An aspartate on a loop of the target, surrounded by the antibody's CDR-H2, was the most distinctive residue of the site. The target was a Thoeris anti-defense 2-like domain-containing protein from Cytobacillus, or possibly one domain of it, and the binder was an antibody Fv. All structures and binding effects were computed, and none was measured.

Target sequence: MNIQEAAKKAKEQGKHIQRDTDGGWECIKIKPTDSSDRCILVVIDGPKVSKTKPNAQRRGWQPSASDIVANDWIVVD

Starting Fv: VH: EVQLVESGGGLVQPGGSLRLSCAASGLTFSKYAMSWVRQAPGKGLEWVSVFYKRGSTNNADSVKGRFTISRDNSKNTLYLQMNSLRAEDTAVYYCARDYGGLGMDVWGQGTTVTVSS VL: DIQMTQSPSSLSASVGDRVTITCRASQSFEFLLNWYQQKPGKAPKLLIYAADILQSGVPSRFSGSGSGTDFTLTISSLQPEDFAIYYCQEYDLYTGKSTFGPGTKVDIK

Co-folded model of the target and the binder:
């Protein structure tokens, strides 16, 4: 689906969006929000540091032009 | 314990070919991306190639068209086929488990490739 | 491709010193930057991934920070076992390619 459809679905379900492609997208996801944090990039896979630490997050994620026009977006938990 | 062991290095003439192997224990290659990284004598690290867990591959521009990464899941082994070798390909070659840009957390000991007349 | 620099290229320090190493990319990228330690004759060891996440088993004196084009590895109190070469590494999410920095050598003073 495109980014608009995916973000709308994810907001409705309290979920995240991700590009359905190989590489770094297998390890990150995006939480769409209406807050001052904007969209939040969440690290979901990688070498574990501690079982008690939350996933790293980066507020203010902005899509690239490639992300905006992409149609390989999926909704993930 | 995850372990990676490279093999297949050696002395080869310019224009020659060599195939490197990386055997794993304690991990299933189909669950991870795997990369080859090389280090020329006295130089820094250079990423060479990646095999993603879904089966696509990518190569550094310096080796594009000459090197081919592949995987044999039945043997739990990663390969690097190196063709048209040049003197600048002389290096220690490491295989590593690659978290798609979130770090290479397990490395082998390396295998040495020397390209010389 | 993204070009990486590291500063300084080498340094000498005493046990107990605070050490700061900087990595700079030619283009901005968000967070896919990692730090490695390498001792002579050994494979690299991952220290920090995703700019600031400490790898399992790495001492808490190591920390990472930064975003965009500028990233820093800090060793709060240098120990004898920390004398090594340190590499940063970035991953370009859109090309699928990695680039290592040229390295920073940390020697005993």
């Amino acid at each position: 689906m495109n980014i608009q459809e995916a973000a709308k679905k994810a907001k409705e379900q309290g979920k995240h969006i991700q590009r359905d492609t190989d590489g770094g997208w297998e390890c990150i996801k995006i939480k769409p929000t209406d807050s001052s944090d904007r969209c939040i990039l969440v690290v979901i896979d990688g070498p574990k540091v501690s079982k008690t630490k939350p996933n790293a997050q980066r507020r203010g994620w902005q899509p690239s032009a490639s992300d905006i026009v992409a149609n390989d977006w999926i909704v993930v938990d | 314990e995850v372990q990676l062991v490279e093999s297949g290095g050696g002395l080869v003439q310019p224009g020659g070919s060599l195939r490197l192997s990386c055997a794993a224990s304690g991990l299933t290659f189909s669950k991870y991306a795997m990369s080859w990284v090389r280090q020329a004598p006295g130089k820094g690290l250079e990423w060479v190639s990646v095999f993603y867990k879904r089966g696509s591959t990518n190569n550094a521009d310096s080796v594009k068209g000459r090197f081919t990464i592949s995987r044999d899941n039945s043997k739990n082994t990663l390969y690097l086929q190196m063709n048209s070798l040049r003197a600048e390909d002389t290096a220690v070659y490491y295989c590593a488990r690659d978290y798609g840009g979130l770090g290479m957390d397990v490395w082998g000991q390396g295998t040495t490739v020397t390209v010389s007349s | 491709d993204i070009q990486m620099t590291q500063s300084p290229s080498s340094l000498s320090a005493s046990v107990g010193d605070r050490v700061t190493i900087t990595c700079r990319a030619s283009q901005s990228f968000e967070f896919l930057l990692n730090w490695y330690q390498q001792k002579p004759g050994k494979a690299p060891k991952l220290l920090i991934y995703a700019a600031d996440i400490l790898q399992s088993g790495v001492p808490s004196r190591f920390s990472g920070s930064g975003s965009g084009t500028d990233f820093t590895l800090t060793i709060s109190s240098l120990q004898p076992e920390d004398f090594a070469i340190y590499y940063c590494q970035e991953y370009d999410l859109y090309t699928g390619k990695s680039t290592f920095g040229p390295g920073t050598k940390v020697d005993i003073k």

Antibody residues carry the prefix H: or L: for the heavy or light chain, and target residues carry none, so that aspartate is simply Asp22. Numbering runs sequentially along each chain. Each step mutated the incumbent, the best design up to that point, and was compared with it.

## Step 1: CDR-L1 and CDR-L3

L:E30F/L:Y94D raised the predicted affinity and became the incumbent. L:Glu30 had lacked a stable partner, whereas L:Phe30 lay against Leu41, Arg58, Gly60 and Trp61, a surface suited to an aromatic ring. L:Tyr94 had rested on Ser64 and Asp67 and hydrogen-bonded to the latter. L:Asp94 hydrogen-bonded to Ser64, although its charge sat close to the like charge of Asp67. Elsewhere, H:Lys53 gained a salt bridge with Glu26. This step alone could not separate the two mutations.

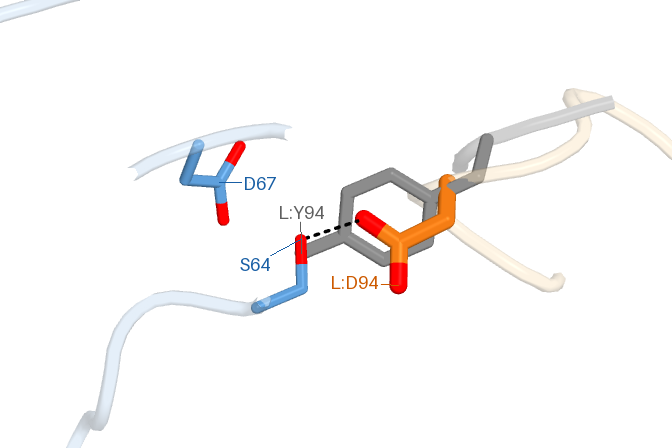
L:Y94D beside Ser64 and Asp67, with the old side chain in gray, the new one in orange and target residues in blue. In every panel, a dashed line is a polar contact in that particular model; a bond that most other predictions lack is treated as absent in the text.

## Step 2: L:30 in CDR-L1

The reversion L:F30E left the predicted affinity about the same, and L:Phe30 stayed. The glutamate gave up the ring's contacts with Leu41, Arg58, Gly60 and Trp61, and the H:Lys53 bridge to Glu26 disappeared. Since this variant differed from the start only by L:Y94D, that mutation probably supplied most of the earlier gain, despite the neighboring negative charge.

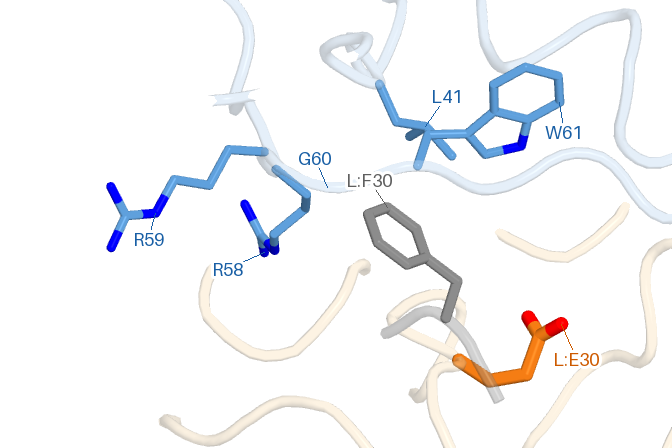
L:F30E with Leu41, Arg58, Gly60 and Trp61.

## Step 3: L:52 in CDR-L2

With L:D52H, the modelled interface was essentially unchanged, and the aspartate was retained. It had formed a salt bridge with Arg58, on a target strand, while histidine only grazed Gln57 and Arg58. The backbone hydrogen bond from L:Ala50 to Arg58 also went. The bridge seemed dispensable, perhaps because water competes well for such charges.

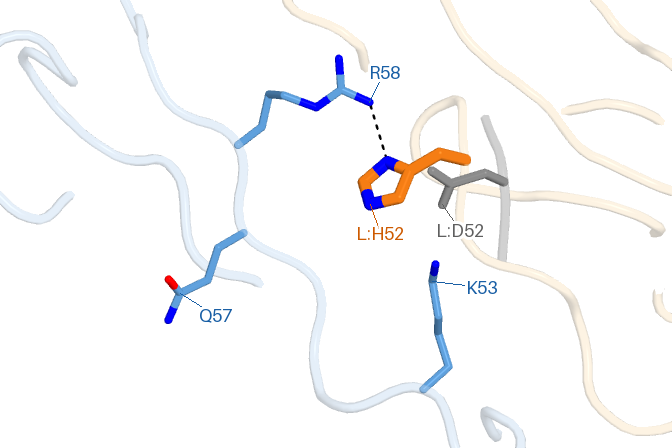
L:D52H near Gln57 and Arg58.

## Step 4: L:91 and L:93 in CDR-L3

L:Y91S/L:L93Y was neither favored nor disfavored by the calculation, so the incumbent stood. L:Tyr91 had covered Gly24 and hydrogen-bonded to its backbone, and the shorter serine made no lasting contact. L:Tyr93 kept leucine's contacts with Gly24, Trp25 and Ile28, adding a backbone hydrogen bond with Gly24 and a hydrogen bond to Trp61. One tyrosine may have compensated for the other, but neither mutation was tested alone.

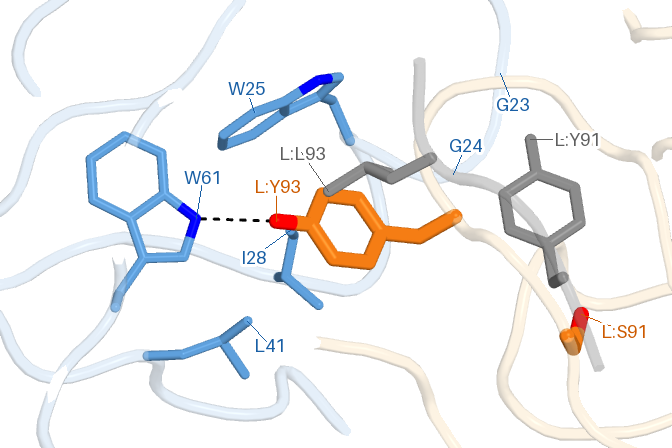
L:Y91S/L:L93Y with Gly24, Trp25, Ile28 and Trp61.

## Step 5: H:54 and H:56 in CDR-H2

H:R54N/H:S56L was predicted to bind worse and was dropped. H:Arg54 had formed salt bridges with Asp20, Asp22 and Glu26, and H:Ser56 had hydrogen-bonded to Asp22 through both side chain and backbone. Asparagine merely brushed the loop, and leucine found no consistent partner. The H:Lys53 bridge and the L:Tyr91 hydrogen bond were lost too. Removing a positive charge and a hydroxyl from this acidic patch plausibly explained the result, though their shares remained unknown.

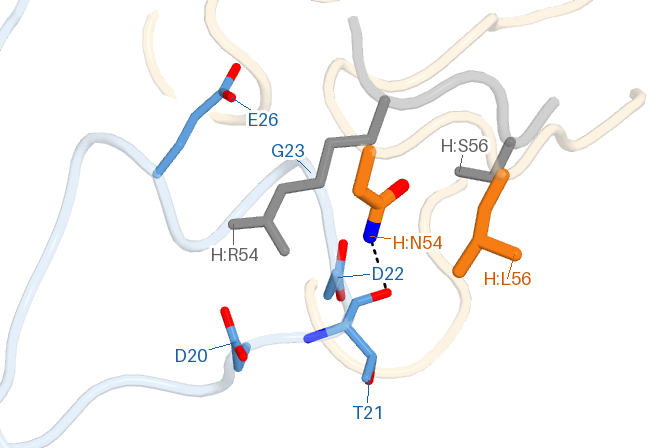
H:R54N/H:S56L facing Asp20, Asp22 and Glu26.

## Step 6: CDR-H2 and the light framework

For H:Y52T/L:Y49K, predicted affinity held level, and neither mutation was kept. H:Tyr52 had leaned on Asp22 and Gly23, while threonine touched Asp22 and hydrogen-bonded to it. L:Tyr49 had contacted Pro47 and Val49, with a hydrogen bond to the Pro47 backbone, and lysine instead formed a salt bridge with Asp45. H:Arg54 lost its bridge to Asp22. The new polar contacts may only have offset those surrendered.

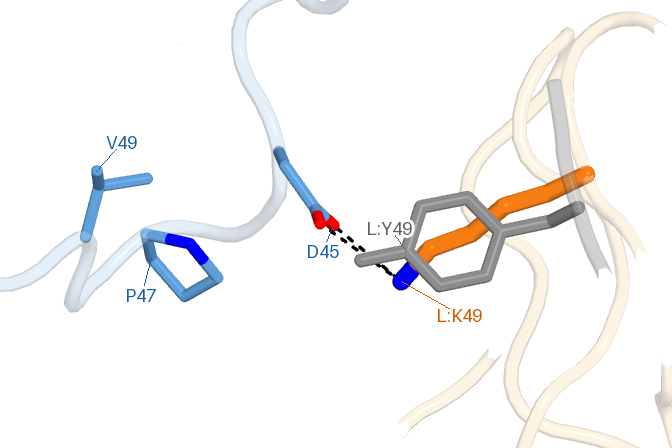
L:Y49K with Asp45, Pro47 and Val49.

## Step 7: L:96 in CDR-L3

L:G96Q improved the modelled interface and was carried forward. Glycine had made no regular contact, but the glutamine side chain reached the backbone of Asp22 and hydrogen-bonded to it. H:Lys53 and H:Gly55 also gained backbone hydrogen bonds to Asp22, although H:Arg54 lost its salt bridge there. A long, neutral amide probably suited the spot because it could engage the acidic loop without adding negative charge.

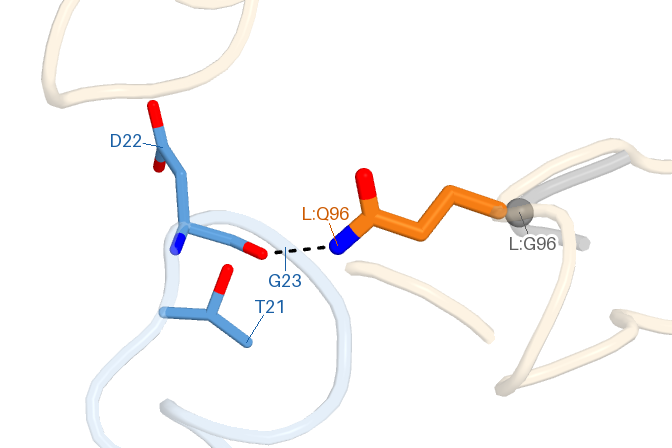
L:G96Q beside Thr21, Asp22 and Gly23.

## Step 8: L:31 in CDR-L1

L:F31I made no appreciable difference to predicted binding and was not adopted. Isoleucine lay against Arg58, as phenylalanine had. H:Lys53 gained a salt bridge with Asp45, while L:Ala50 lost its hydrogen bond to Arg58. The position apparently did not need an aromatic ring.

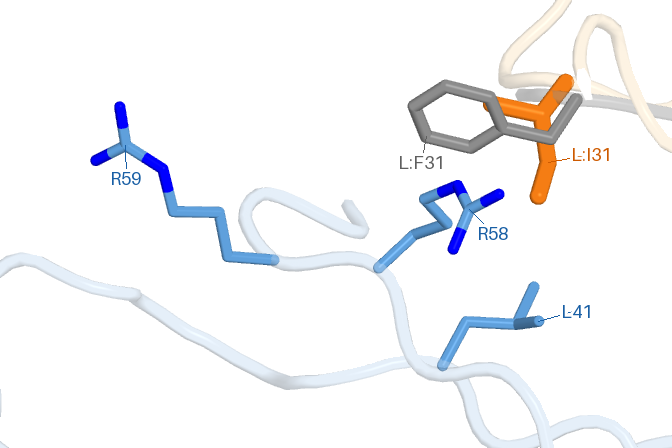
L:F31I with Leu41, Arg58 and Arg59.

## Step 9: L:50 in CDR-L2

The calculation rated L:A50Q about equal to the incumbent, and alanine remained. Both residues hydrogen-bonded to Arg58 through their own backbone, an interaction that needs no particular side chain. The added amide found no partner, and H:Lys53 lost its hydrogen bond to Asp22 and its bridge to Glu26. There seemed to be room for a larger neutral residue, but no reward.

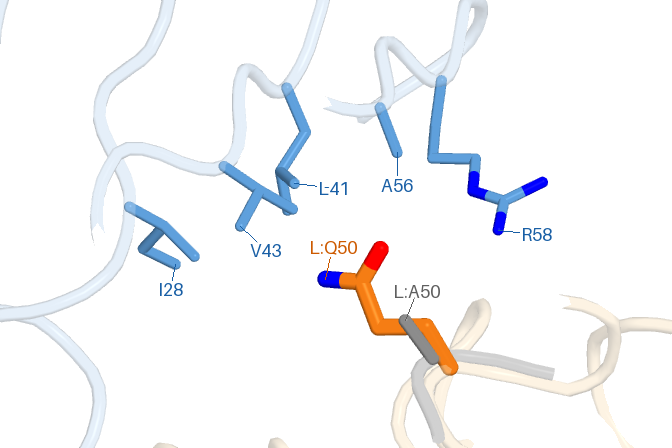
L:A50Q near Leu41, Val43 and Arg58.

## Step 10: L:93 in CDR-L3

After L:L93I, the design was predicted to bind about as well as before, so leucine stayed. Its isomer covered the same residues, Gly24, Trp25 and Ile28, and L:Phe31 picked up a contact with Leu41. This nonpolar patch appeared indifferent to where the side chain branched.

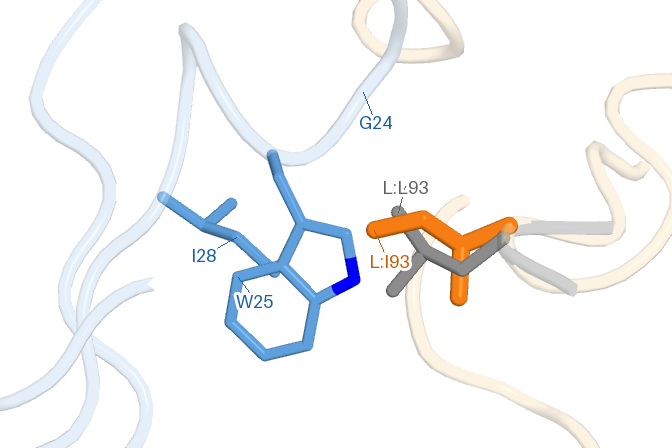
L:L93I against Gly24, Trp25 and Ile28.

## Step 11: L:30 in CDR-L1

L:F30W did not noticeably shift the predicted affinity and was set aside. Tryptophan kept phenylalanine's contacts with Gly60 and Trp61 but lost Leu41. With glutamate, phenylalanine and tryptophan all faring alike in their comparisons, the position seemed to contribute little.

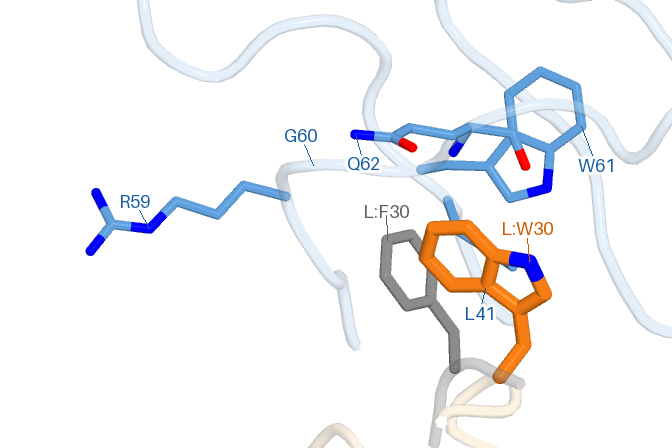
L:F30W with Leu41, Gly60 and Trp61.

## Step 12: L:49 in the framework

The modelled interface neither improved nor deteriorated with L:Y49M, and tyrosine was kept. In the incumbent, the ring rested on Pro47. Flexible methionine touched both Pro47 and Val49, and L:Phe31 again reached Leu41. Either side chain evidently gave adequate nonpolar cover.

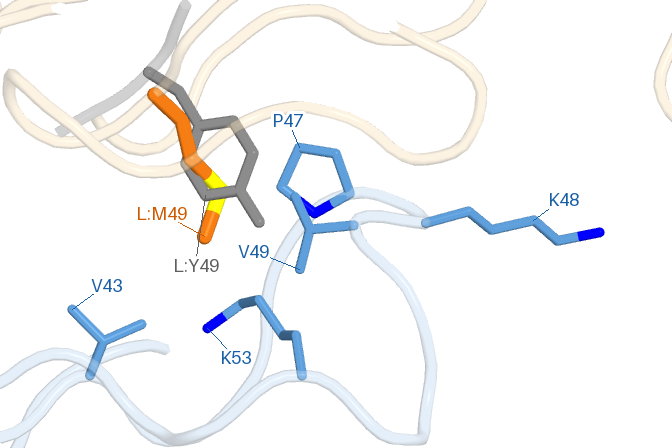
L:Y49M beside Pro47 and Val49.

## Step 13: L:55 in CDR-L2

L:Q55E was favored by the calculation and became the incumbent. Glutamine had only skimmed Pro47 and Lys48, whereas the similarly sized glutamate formed a salt bridge with Lys48. CDR-H3 contacts shifted as well: H:Asp105 left Pro47 to bridge to Lys48, H:Tyr99 traded Asp45 and Gly46 for Lys48, and H:Leu102 met Asp45. The added charge probably helped hold the lysine between the two antibody chains.

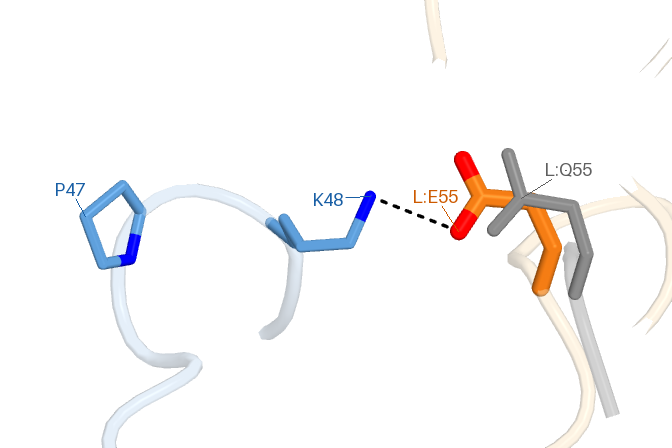
L:Q55E with Pro47 and Lys48.

## Step 14: H:31 in CDR-H1

H:K31D left predicted binding much as it was and was not retained. Neither lysine nor aspartate had a persistent contact with the target, so the charge reversal was probably too distant to matter.

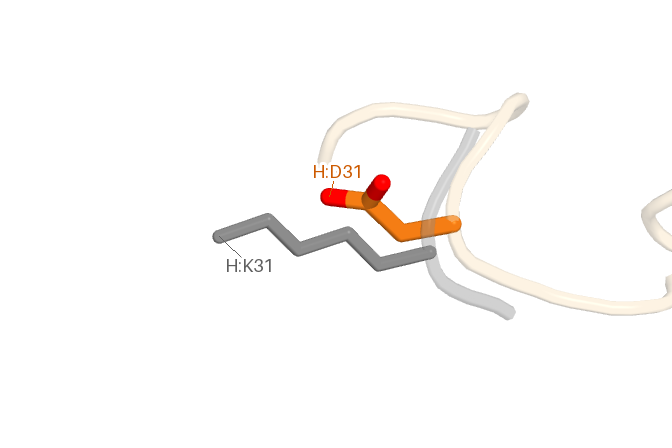
H:K31D, with no target residue close enough to be drawn.

## Step 15: L:50 in CDR-L2

Predicted affinity was lower with L:A50D, and the mutation was discarded. Aspartate replaced alanine's backbone hydrogen bond to Arg58 with a salt bridge. However, H:Asp105 lost its bridge to Lys48, H:Leu102 left Asp45 and L:Phe30 left Gly60, while H:Tyr99 regained Asp45 and L:Tyr49 hydrogen-bonded to the Lys48 backbone. Because glutamine had been tolerated, charge was a likelier cause than size. A carboxylate close to L:Asp52 and the nonpolar Leu41 and Val43 may have cost more than its bridge returned.

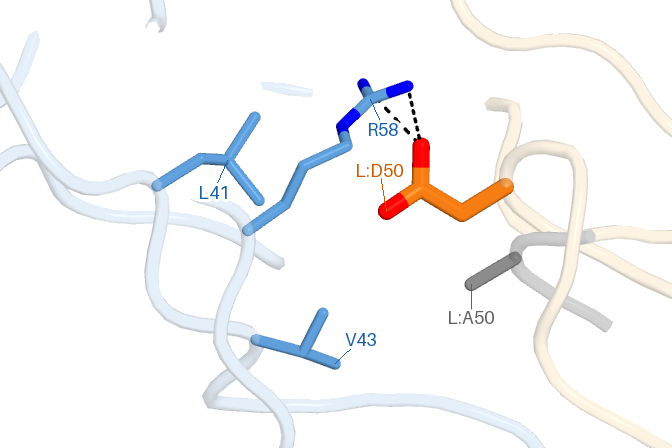
L:A50D near Leu41, Val43 and Arg58.

## The best design

The design from step 13, carrying L:E30F/L:Q55E/L:Y94D/L:G96Q, was the best overall. It was predicted to bind far better than the start, and its interface was modelled with confidence.

Final Fv: VH: EVQLVESGGGLVQPGGSLRLSCAASGLTFSKYAMSWVRQAPGKGLEWVSVFYKRGSTNNADSVKGRFTISRDNSKNTLYLQMNSLRAEDTAVYYCARDYGGLGMDVWGQGTTVTVSS VL: DIQMTQSPSSLSASVGDRVTITCRASQSFFFLLNWYQQKPGKAPKLLIYAADILESGVPSRFSGSGSGTDFTLTISSLQPEDFAIYYCQEYDLDTQKSTFGPGTKVDIK

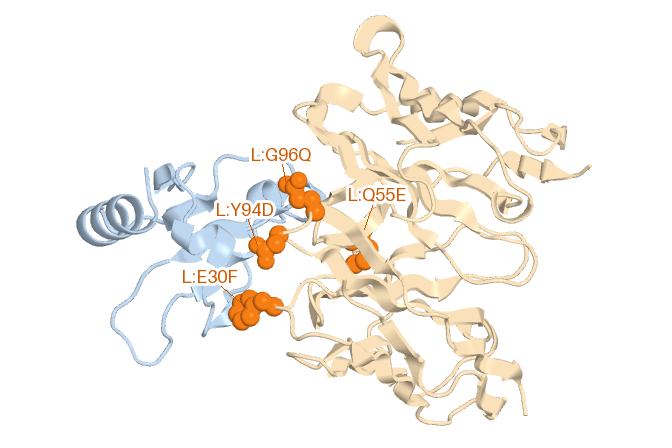
The whole final complex, with the target in pale blue, the binder in pale orange and side chains that differ from the start as orange spheres.

## What the predictions favored

The predictions favored a polar grip on the acidic patch around Asp22: positive H:Arg54 facing Asp20 and Glu26, the small hydroxyl of H:Ser56 at Asp22, and the long amide of L:Gln96 reaching its backbone. They also favored carboxylates around Lys48, with L:Glu55 joining H:Asp105. At L:94, aspartate hydrogen-bonded to Ser64 appeared preferable to tyrosine, although the contacts did not fully explain why.

Nonpolar contacts were more permissive. Leucine or isoleucine served at L:93 over Trp25 and Ile28, phenylalanine or isoleucine at L:31 against Arg58, and tyrosine or methionine at L:49 by Pro47. Aromatic contact at L:30 brought no clear predicted benefit.

The changes to avoid were stripping the charge and hydroxyl from H:54 and H:56 together, and placing aspartate at L:50, where neutral residues were preferred. A salt bridge alone was no guarantee of higher predicted affinity: the one from L:55 to Lys48 accompanied a gain, but those to Arg58 were dispensable or came with a loss.